Engineer: The target is a tail fiber assembly protein from Yersiniaceae.

Target sequence: MDYMFNAKNASFYPLVMKEDYEASGTWPADGVLVDEDVFKTFIGQAPPGKMRGADEKGYPAWVDIPPPPPPTHEQRVSSAGYQREQWLTKAGLTIGPLQDAVDLDIATEEERTRLTEWKQFRVAVYRIAPTLAPDIDWPEPPRGFE

Starting minibinder sequence: SEEELKKLMDLTKDIFKNVVLNRLIYEEGMSEEEAKKIAEEKAEEFYKSMEKLAKEYPEESSLIILVMKDNAKQEFRVQAIKYGLDPSAFNN

Co-folded model of the target and the binder:
């Protein structure tokens, strides 16, 4: 079975499915034709530090794995917002039973201390502005809670 | 064999689910909880499409599903490099 190889995404397209790919507008018409032996070679395990890419002529080749790009500002803000929400949720779930123990006058001295620490932490997290990423000074979560 | 094809399709579905999950979280900013629900739904739809293709191309089914697995692995690897994940998670 022969394949079309698209250098743009380093992917193989079986010739038998050409009409299906053309119907969806995804057939790589400017790709290169390769045989099954080439396909089997390049879907196999890459050498260490390599990944499948294309050579100068558009044929399959092993290329160096590129370094990841730095995150964009929008990605950093979104990640900070996600982290803030996770901490607020965890703090609420932790504070609830501790507050109940205090309200019922059955809290231990340790539980009262833990409640204060988690409330302080929750207020600090609530005040985080994700739009200031990466210049965020994250509060440290209370220690010893398991 | 039919059993081997099903195993290949199951593996392919799992890789595809992770590709969708990564796109929803890292490219669209979706919450992990919502992204997991959508990725599971998309993975089941993808599995049904693999079943349909296997019926349409009975003599070529194993190679077609292998191509689909390879395409998903390639996309996952690109995402993993881009987002700082482990690119070798599906290296087999």
């Amino acid at each position: 079975m022969d394949y079309m190889f698209n250098a743009k995404n380093a992917s193989f397209y079986p010739l038998v499915m050409k009409e299906d790919y053309e119907a969806s507008g995804t057939w790589p018409a400017d790709g290169v034709l390769v045989d099954e032996d080439v396909f089997k070679t390049f879907i196999g395990q890459a050498p260490p530090g390599k990944m499948r890419g294309a050579d100068e002529k558009g044929y399959p080749a092993w290329v160096d794995i590129p370094p990841p790009p730095p995150p964009t500002h929008e990605q950093r803000v979104s990640s900070a917002g996600y982290q803030r929400e996770q901490w607020l949720t965890k703090a609420g779930l932790t504070i609830g039973p501790l507050q109940d123990a205090v309200d019922l006058d059955i809290a231990t001295e340790e539980e009262r201390t833990r409640l204060t620490e988690w409330k302080q932490f929750r207020v600090a997290v609530y005040r985080i502005a994700p739009t200031l990423a990466p210049d965020i000074d994250w509060p440290e979560p209370p220690r010893g809670f398991e | 064999s039919e059993e081997e094809l099903k195993k290949l399709m199951d593996l392919t579905k799992d890789i595809f689910k992770n590709v969708v999950l990564n796109r929803l979280i890292y490219e669209e900013g979706m919450s992990e909880e919502e992204a997991k629900k959508i990725a599971e739904e998309k993975a089941e739809e993808f599995y049904k499409s693999m079943e349909k293709l296997a019926k349409e191309y009975p003599e070529e089914s194993s190679l077609i599903i292998l191509v689909m697995k390879d395409n998903a692995k390639q996309e996952f690897r690109v995402q993993a490099i881009k987002y700082g994940l482990d690119p070798s998670a599906f290296n087999n």

Analyst: All structures and binding effects here are computed, not measured.

Engineer: Is the binder swap Y57F better, worse or a tie?

Analyst: A predicted tie, so the start remains the baseline. Without its hydroxyl, this loop residue loses its hydrogen bond and packing with target Asp20. The ring still rests on target Val16 and Met17, which may be enough here.

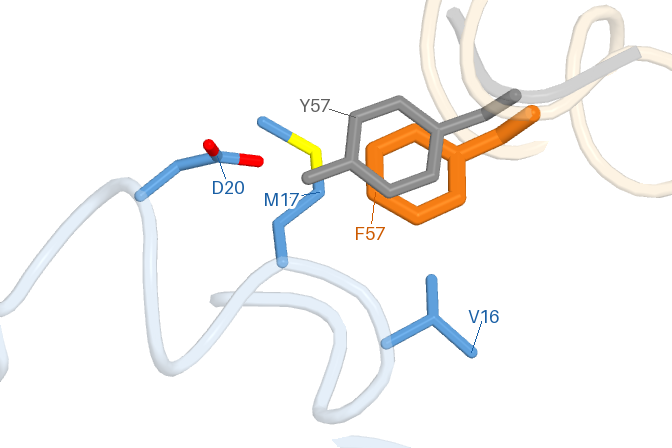
Y57F beside target Val16, Met17 and Asp20, with the old side chain gray, the new one orange and target residues blue. Only one of the repeated predictions is pictured each time, with dashes for its possible hydrogen bonds; the discussion ignores those that don't recur across predictions.

Engineer: What does D70Y, in helix 3, do to binding?

Analyst: Predicted binding is unaltered, so Asp70 stays. The salt bridge to target Arg52 gives way to a backbone hydrogen bond, while contact with target Ile43 persists. Binder Asn71 gains a hydrogen bond to the backbone of target Phe12, which may help compensate.

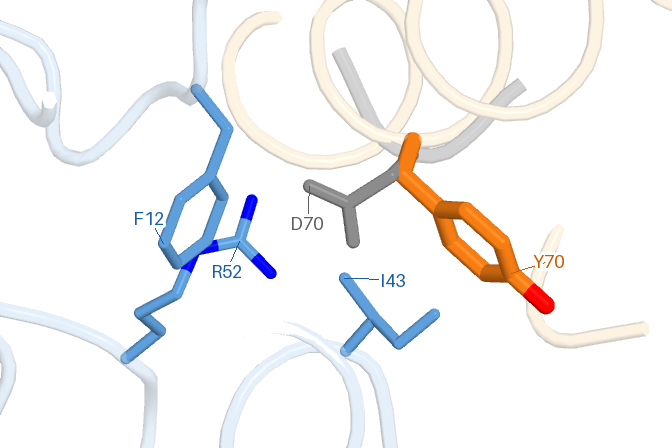
D70Y with target Phe12, Ile43 and Arg52.

Engineer: Evaluate Y57L with I81W: better, worse or equivalent?

Analyst: Equivalent in the model, and neither is kept. Leu57 loses the tyrosine's contacts. In helix 3, Trp81 leaves target Met51 and Ile65 to lie along Pro66 through Pro69, hydrogen bonding to the Pro66 backbone. Aromatic rings suit prolines, so gains may offset losses, but the binder also shifts position and the effects cannot be separated.

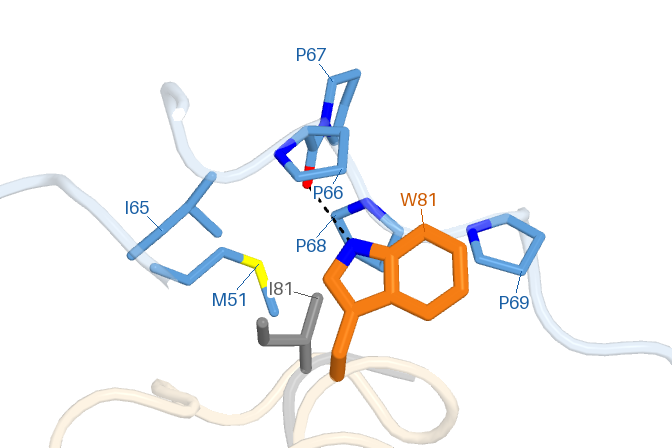
I81W with target Met51, Ile65 and Pro66 through Pro69.

Engineer: Does E32F reduce binding?

Analyst: No, predicted binding holds, and the baseline stands. Neither side chain at this helix 2 position makes lasting contact with the target.

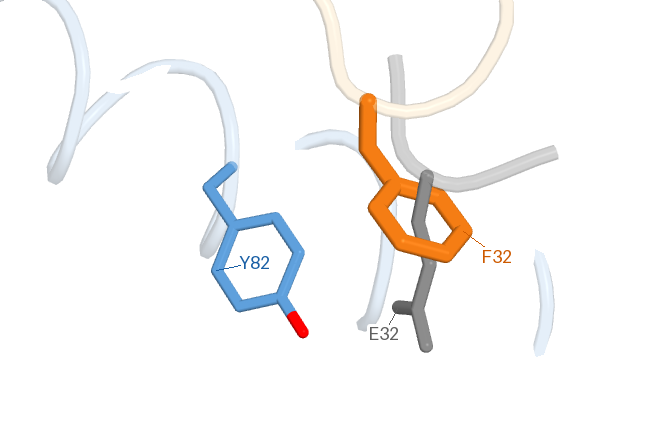
E32F with target Tyr82.

Engineer: Does K82E sacrifice binding strength?

Analyst: No, computed strength is preserved, and Lys82 stays. This helix 3 lysine only grazes target Pro69, and glutamate grazes Pro69 and Gln75, probably too lightly for the charge reversal to matter.

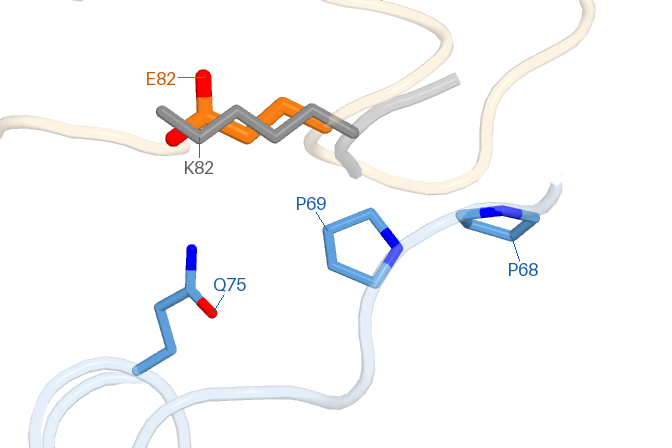
K82E near target Pro68, Pro69 and Gln75.

Engineer: What is the expected effect of V67A?

Analyst: It is expected to enhance binding, and joins the baseline. The smaller helix 3 residue gives up target Tyr3 but keeps Pro14 and Phe39. Binder Ile64 now reaches target Pro14 and Val16, and binder Asn71 hydrogen bonds to the backbone of target Phe12. Less bulk may let the helix settle closer.

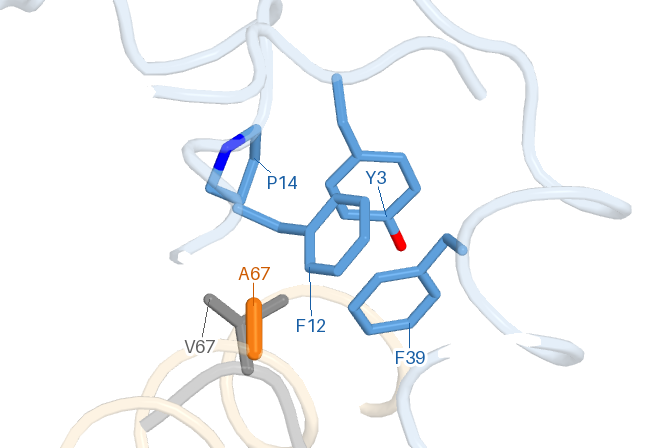
V67A among target Tyr3, Phe12, Pro14 and Phe39.

Engineer: Tag E56D with Y57F: better, worse or tie?

Analyst: A predicted tie, so neither carries forward. In helix 2, binder Glu56 sits near the like-charged target Asp20, while the shorter aspartate makes no stable contact. Phe57 keeps target Met17 but loses Val16 and the hydrogen bond to Asp20. Reduced repulsion may balance those losses.

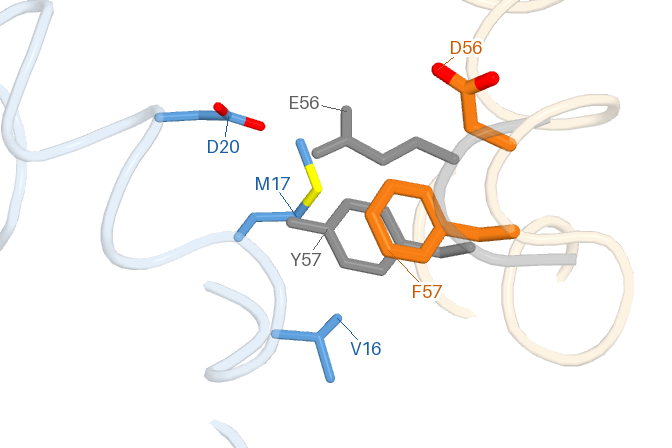
E56D and Y57F with target Val16, Met17 and Asp20.

Engineer: Summarise the binding consequence of E56K.

Analyst: Greatly enhanced binding is predicted, and Lys56 enters the baseline. It forms a salt bridge with target Asp20, so the gain likely comes from turning repulsion into attraction.

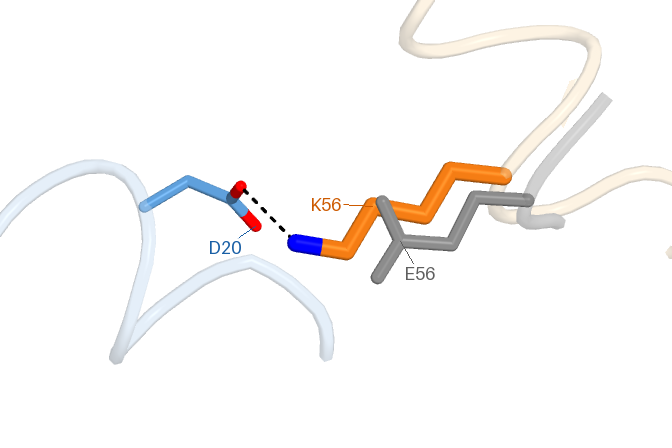
E56K beside target Asp20.

Engineer: Does D70P make a better, worse or equivalent binder?

Analyst: A worse one by prediction, so it is dropped. Proline loses both the packing on target Ile43 and the salt bridge to Arg52, and binder Asn71 loses its bond to target Phe12. Lacking a backbone amide hydrogen, proline may also distort helix 3.

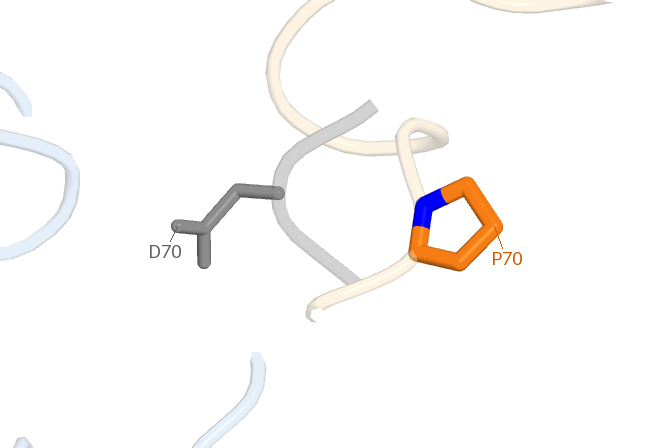
D70P, with the old binder laid onto the new pose.

Engineer: Does K56I reduce binding?

Analyst: Yes, predicted binding falls sharply, so Lys56 stays. Isoleucine cannot form the salt bridge to target Asp20, and binder Tyr57 stops packing against that residue too. This suggests the positive charge itself matters, beyond the absence of a negative one.

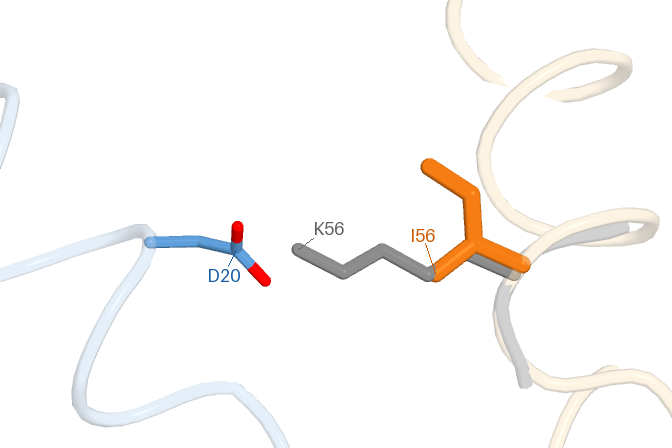
K56I beside target Asp20.

Engineer: Does Y57A cost binding strength?

Analyst: Yes, a great deal in the model, so Tyr57 stays. Alanine loses the packing on target Val16, Met17 and Asp20, plus hydrogen bonds to Asp20 and the Val16 backbone. Binder Lys56 also loses its salt bridge. The ring may support that bridge, which could explain why replacing it costs more here than in the Y57L step, which has Glu56 and a second swap.

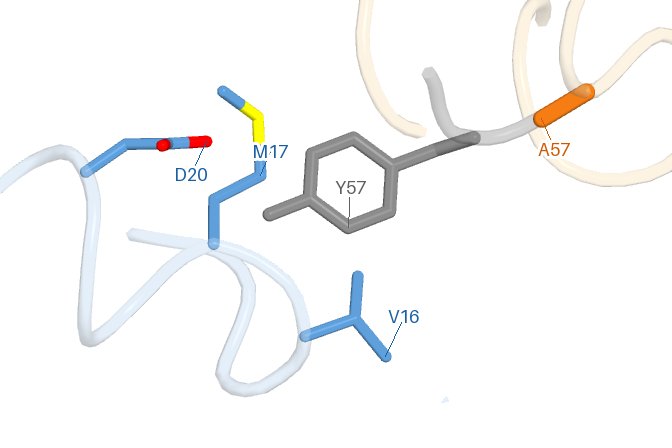
Y57A with target Val16, Met17 and Asp20.

Engineer: Briefly, what should I expect from L53Y?

Analyst: No appreciable effect is expected, and the baseline stands. In helix 2, tyrosine touches target Met17 and Asp20 just as leucine does.

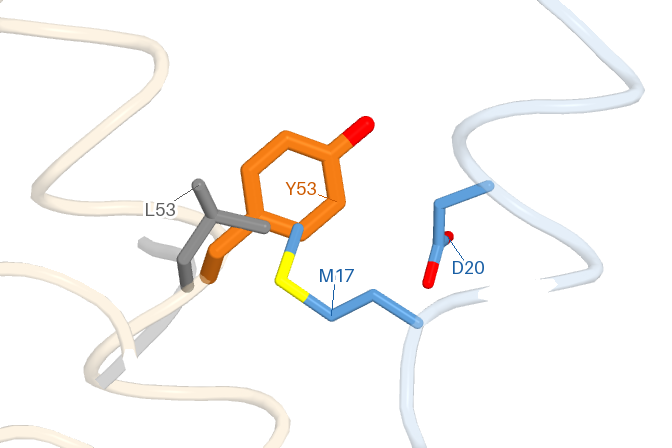
L53Y with target Met17 and Asp20.

Engineer: Is I64M better, worse or a tie?

Analyst: Predicted worse, so Ile64 stays. This helix 3 isoleucine spans target Pro14, Val16 and Met17, whereas methionine keeps only Met17. A branched side chain seems to fill this nonpolar patch better than a long, flexible one.

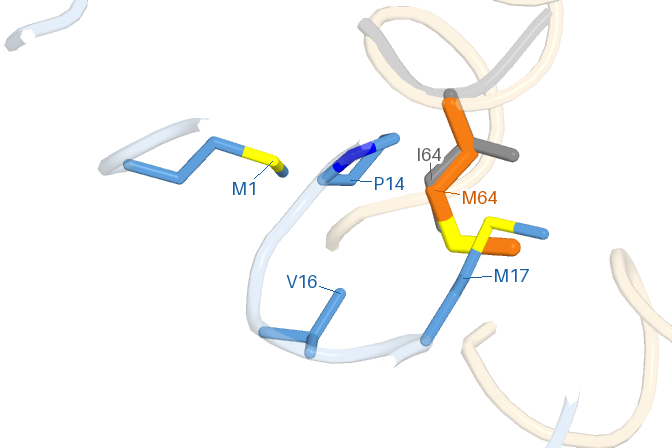
I64M among target Met1, Pro14, Val16 and Met17.

Engineer: What is the consequence of L53V?

Analyst: Modelled binding is unaltered, and Leu53 stays. Valine loses target Asp20 but retains Met17, which binder Met68 now touches too. Covering that methionine may be sufficient.

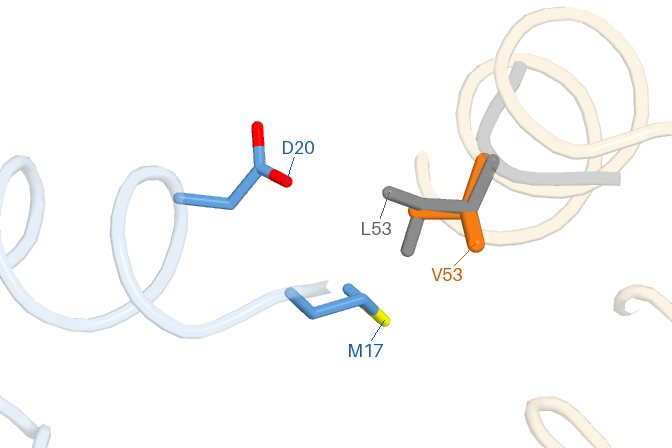
L53V with target Met17 and Asp20.

Engineer: Evaluate D70S together with R77Q.

Analyst: A better binder is predicted, and both swaps join the baseline. Ser70 keeps target Ile43 and replaces the salt bridge to Arg52 with side-chain and backbone hydrogen bonds. Further along helix 3, Gln77 rests on target Met51 as arginine does. Binder Gln74 gains target Ala10 and Arg52, while binder Leu66 loses target Phe39 and Ile43. A closer fit around Arg52 is plausible, but this step cannot credit either swap alone.

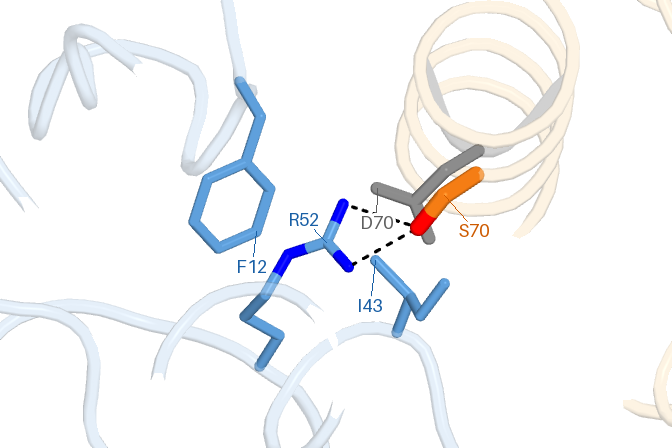
D70S with target Phe12, Ile43 and Arg52.

Engineer: Does L53F weaken binding?

Analyst: No, computed binding holds, and the baseline is unchanged. Phenylalanine keeps target Met17 and adds contact with Asp20, but a nonpolar ring probably gains little beside a carboxylate.

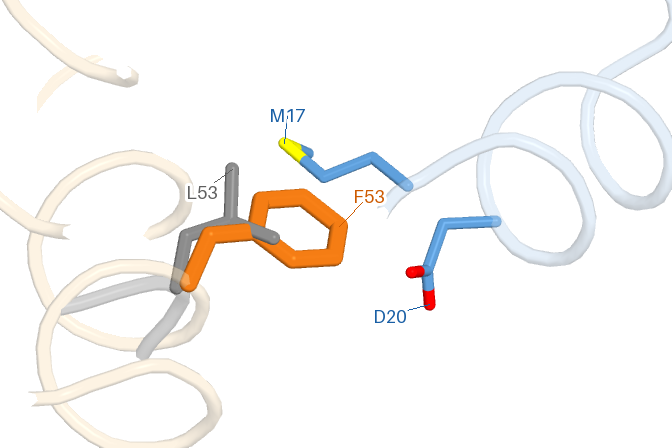
L53F with target Met17 and Asp20.

Engineer: Does L63W sacrifice strength?

Analyst: No, predicted strength is preserved, and Leu63 stays. In helix 3, leucine touches target Met1, while tryptophan also reaches Phe39 and Lys40. The contacts do not explain why that brings no gain.

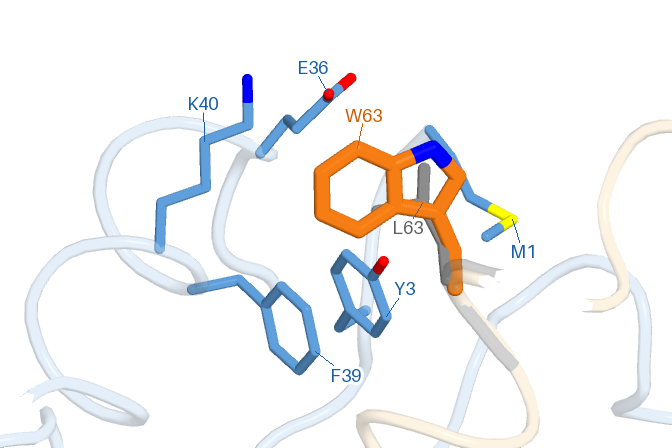
L63W among target Met1, Tyr3, Glu36, Phe39 and Lys40.

Engineer: What effect is expected from E34D?

Analyst: Essentially none is expected, so Glu34 stays. Neither acidic residue engages the target steadily from this part of helix 2.

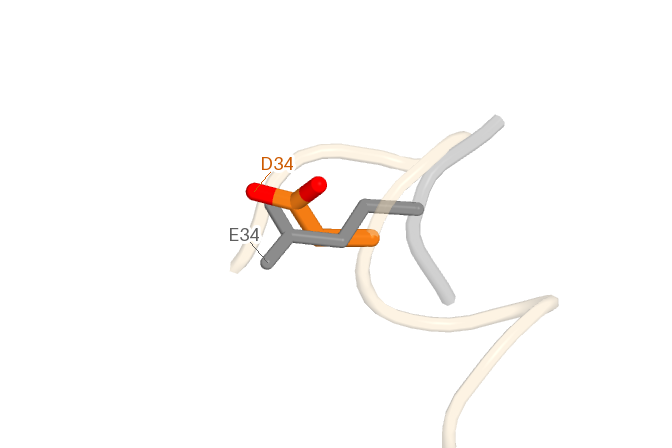
E34D on the binder.

Engineer: Which design ranks best overall?

Analyst: The one carrying E56K, V67A, D70S and R77Q. It is predicted to bind far better than the start, with a confidently modelled interface.

Its sequence: SEEELKKLMDLTKDIFKNVVLNRLIYEEGMSEEEAKKIAEEKAEEFYKSMEKLAKKYPEESSLIILAMKSNAKQEFQVQAIKYGLDPSAFNN

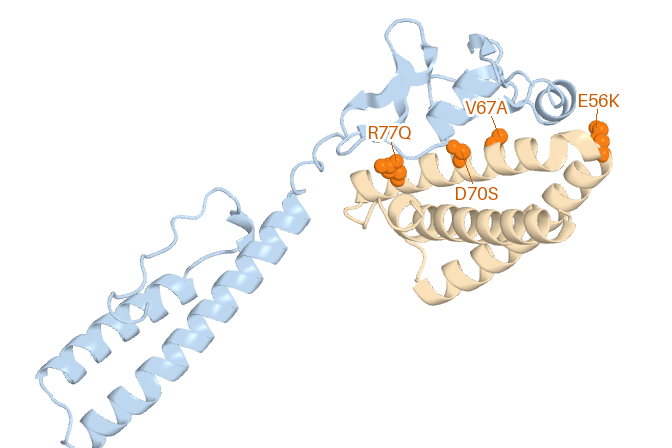
The final complex, with the target pale blue, the binder pale orange and side chains that differ from the start as orange spheres.

Engineer: What does this target want from a binder?

Analyst: The predictions favor a positive charge at binder position 56, facing target Asp20, next to an aromatic residue at 57 over target Val16 and Met17. Tyrosine adds hydrogen bonds there, while phenylalanine ties in designs with an acidic residue at 56 and is untested beside Lys56.

Along binder helix 3, they favor branched, nonpolar Ile64 against target Pro14 and Met17, and small Ala67 against target Pro14 and Phe39. Neutral, polar Ser70 and Gln77 are favored as a pair, at target Arg52 and Met51. Binder Asn71 and Gln74 hydrogen bond to the target backbone, and binder Ile81 covers target Met51, Ile65 and Pro66.

Binder position 53 tolerates several hydrophobic sizes, and the swaps at 32, 34, 63 and 82 make little difference. The predictions argue against an acidic or nonpolar residue at 56, alanine at 57, methionine at 64, valine's extra bulk at 67 and proline at 70.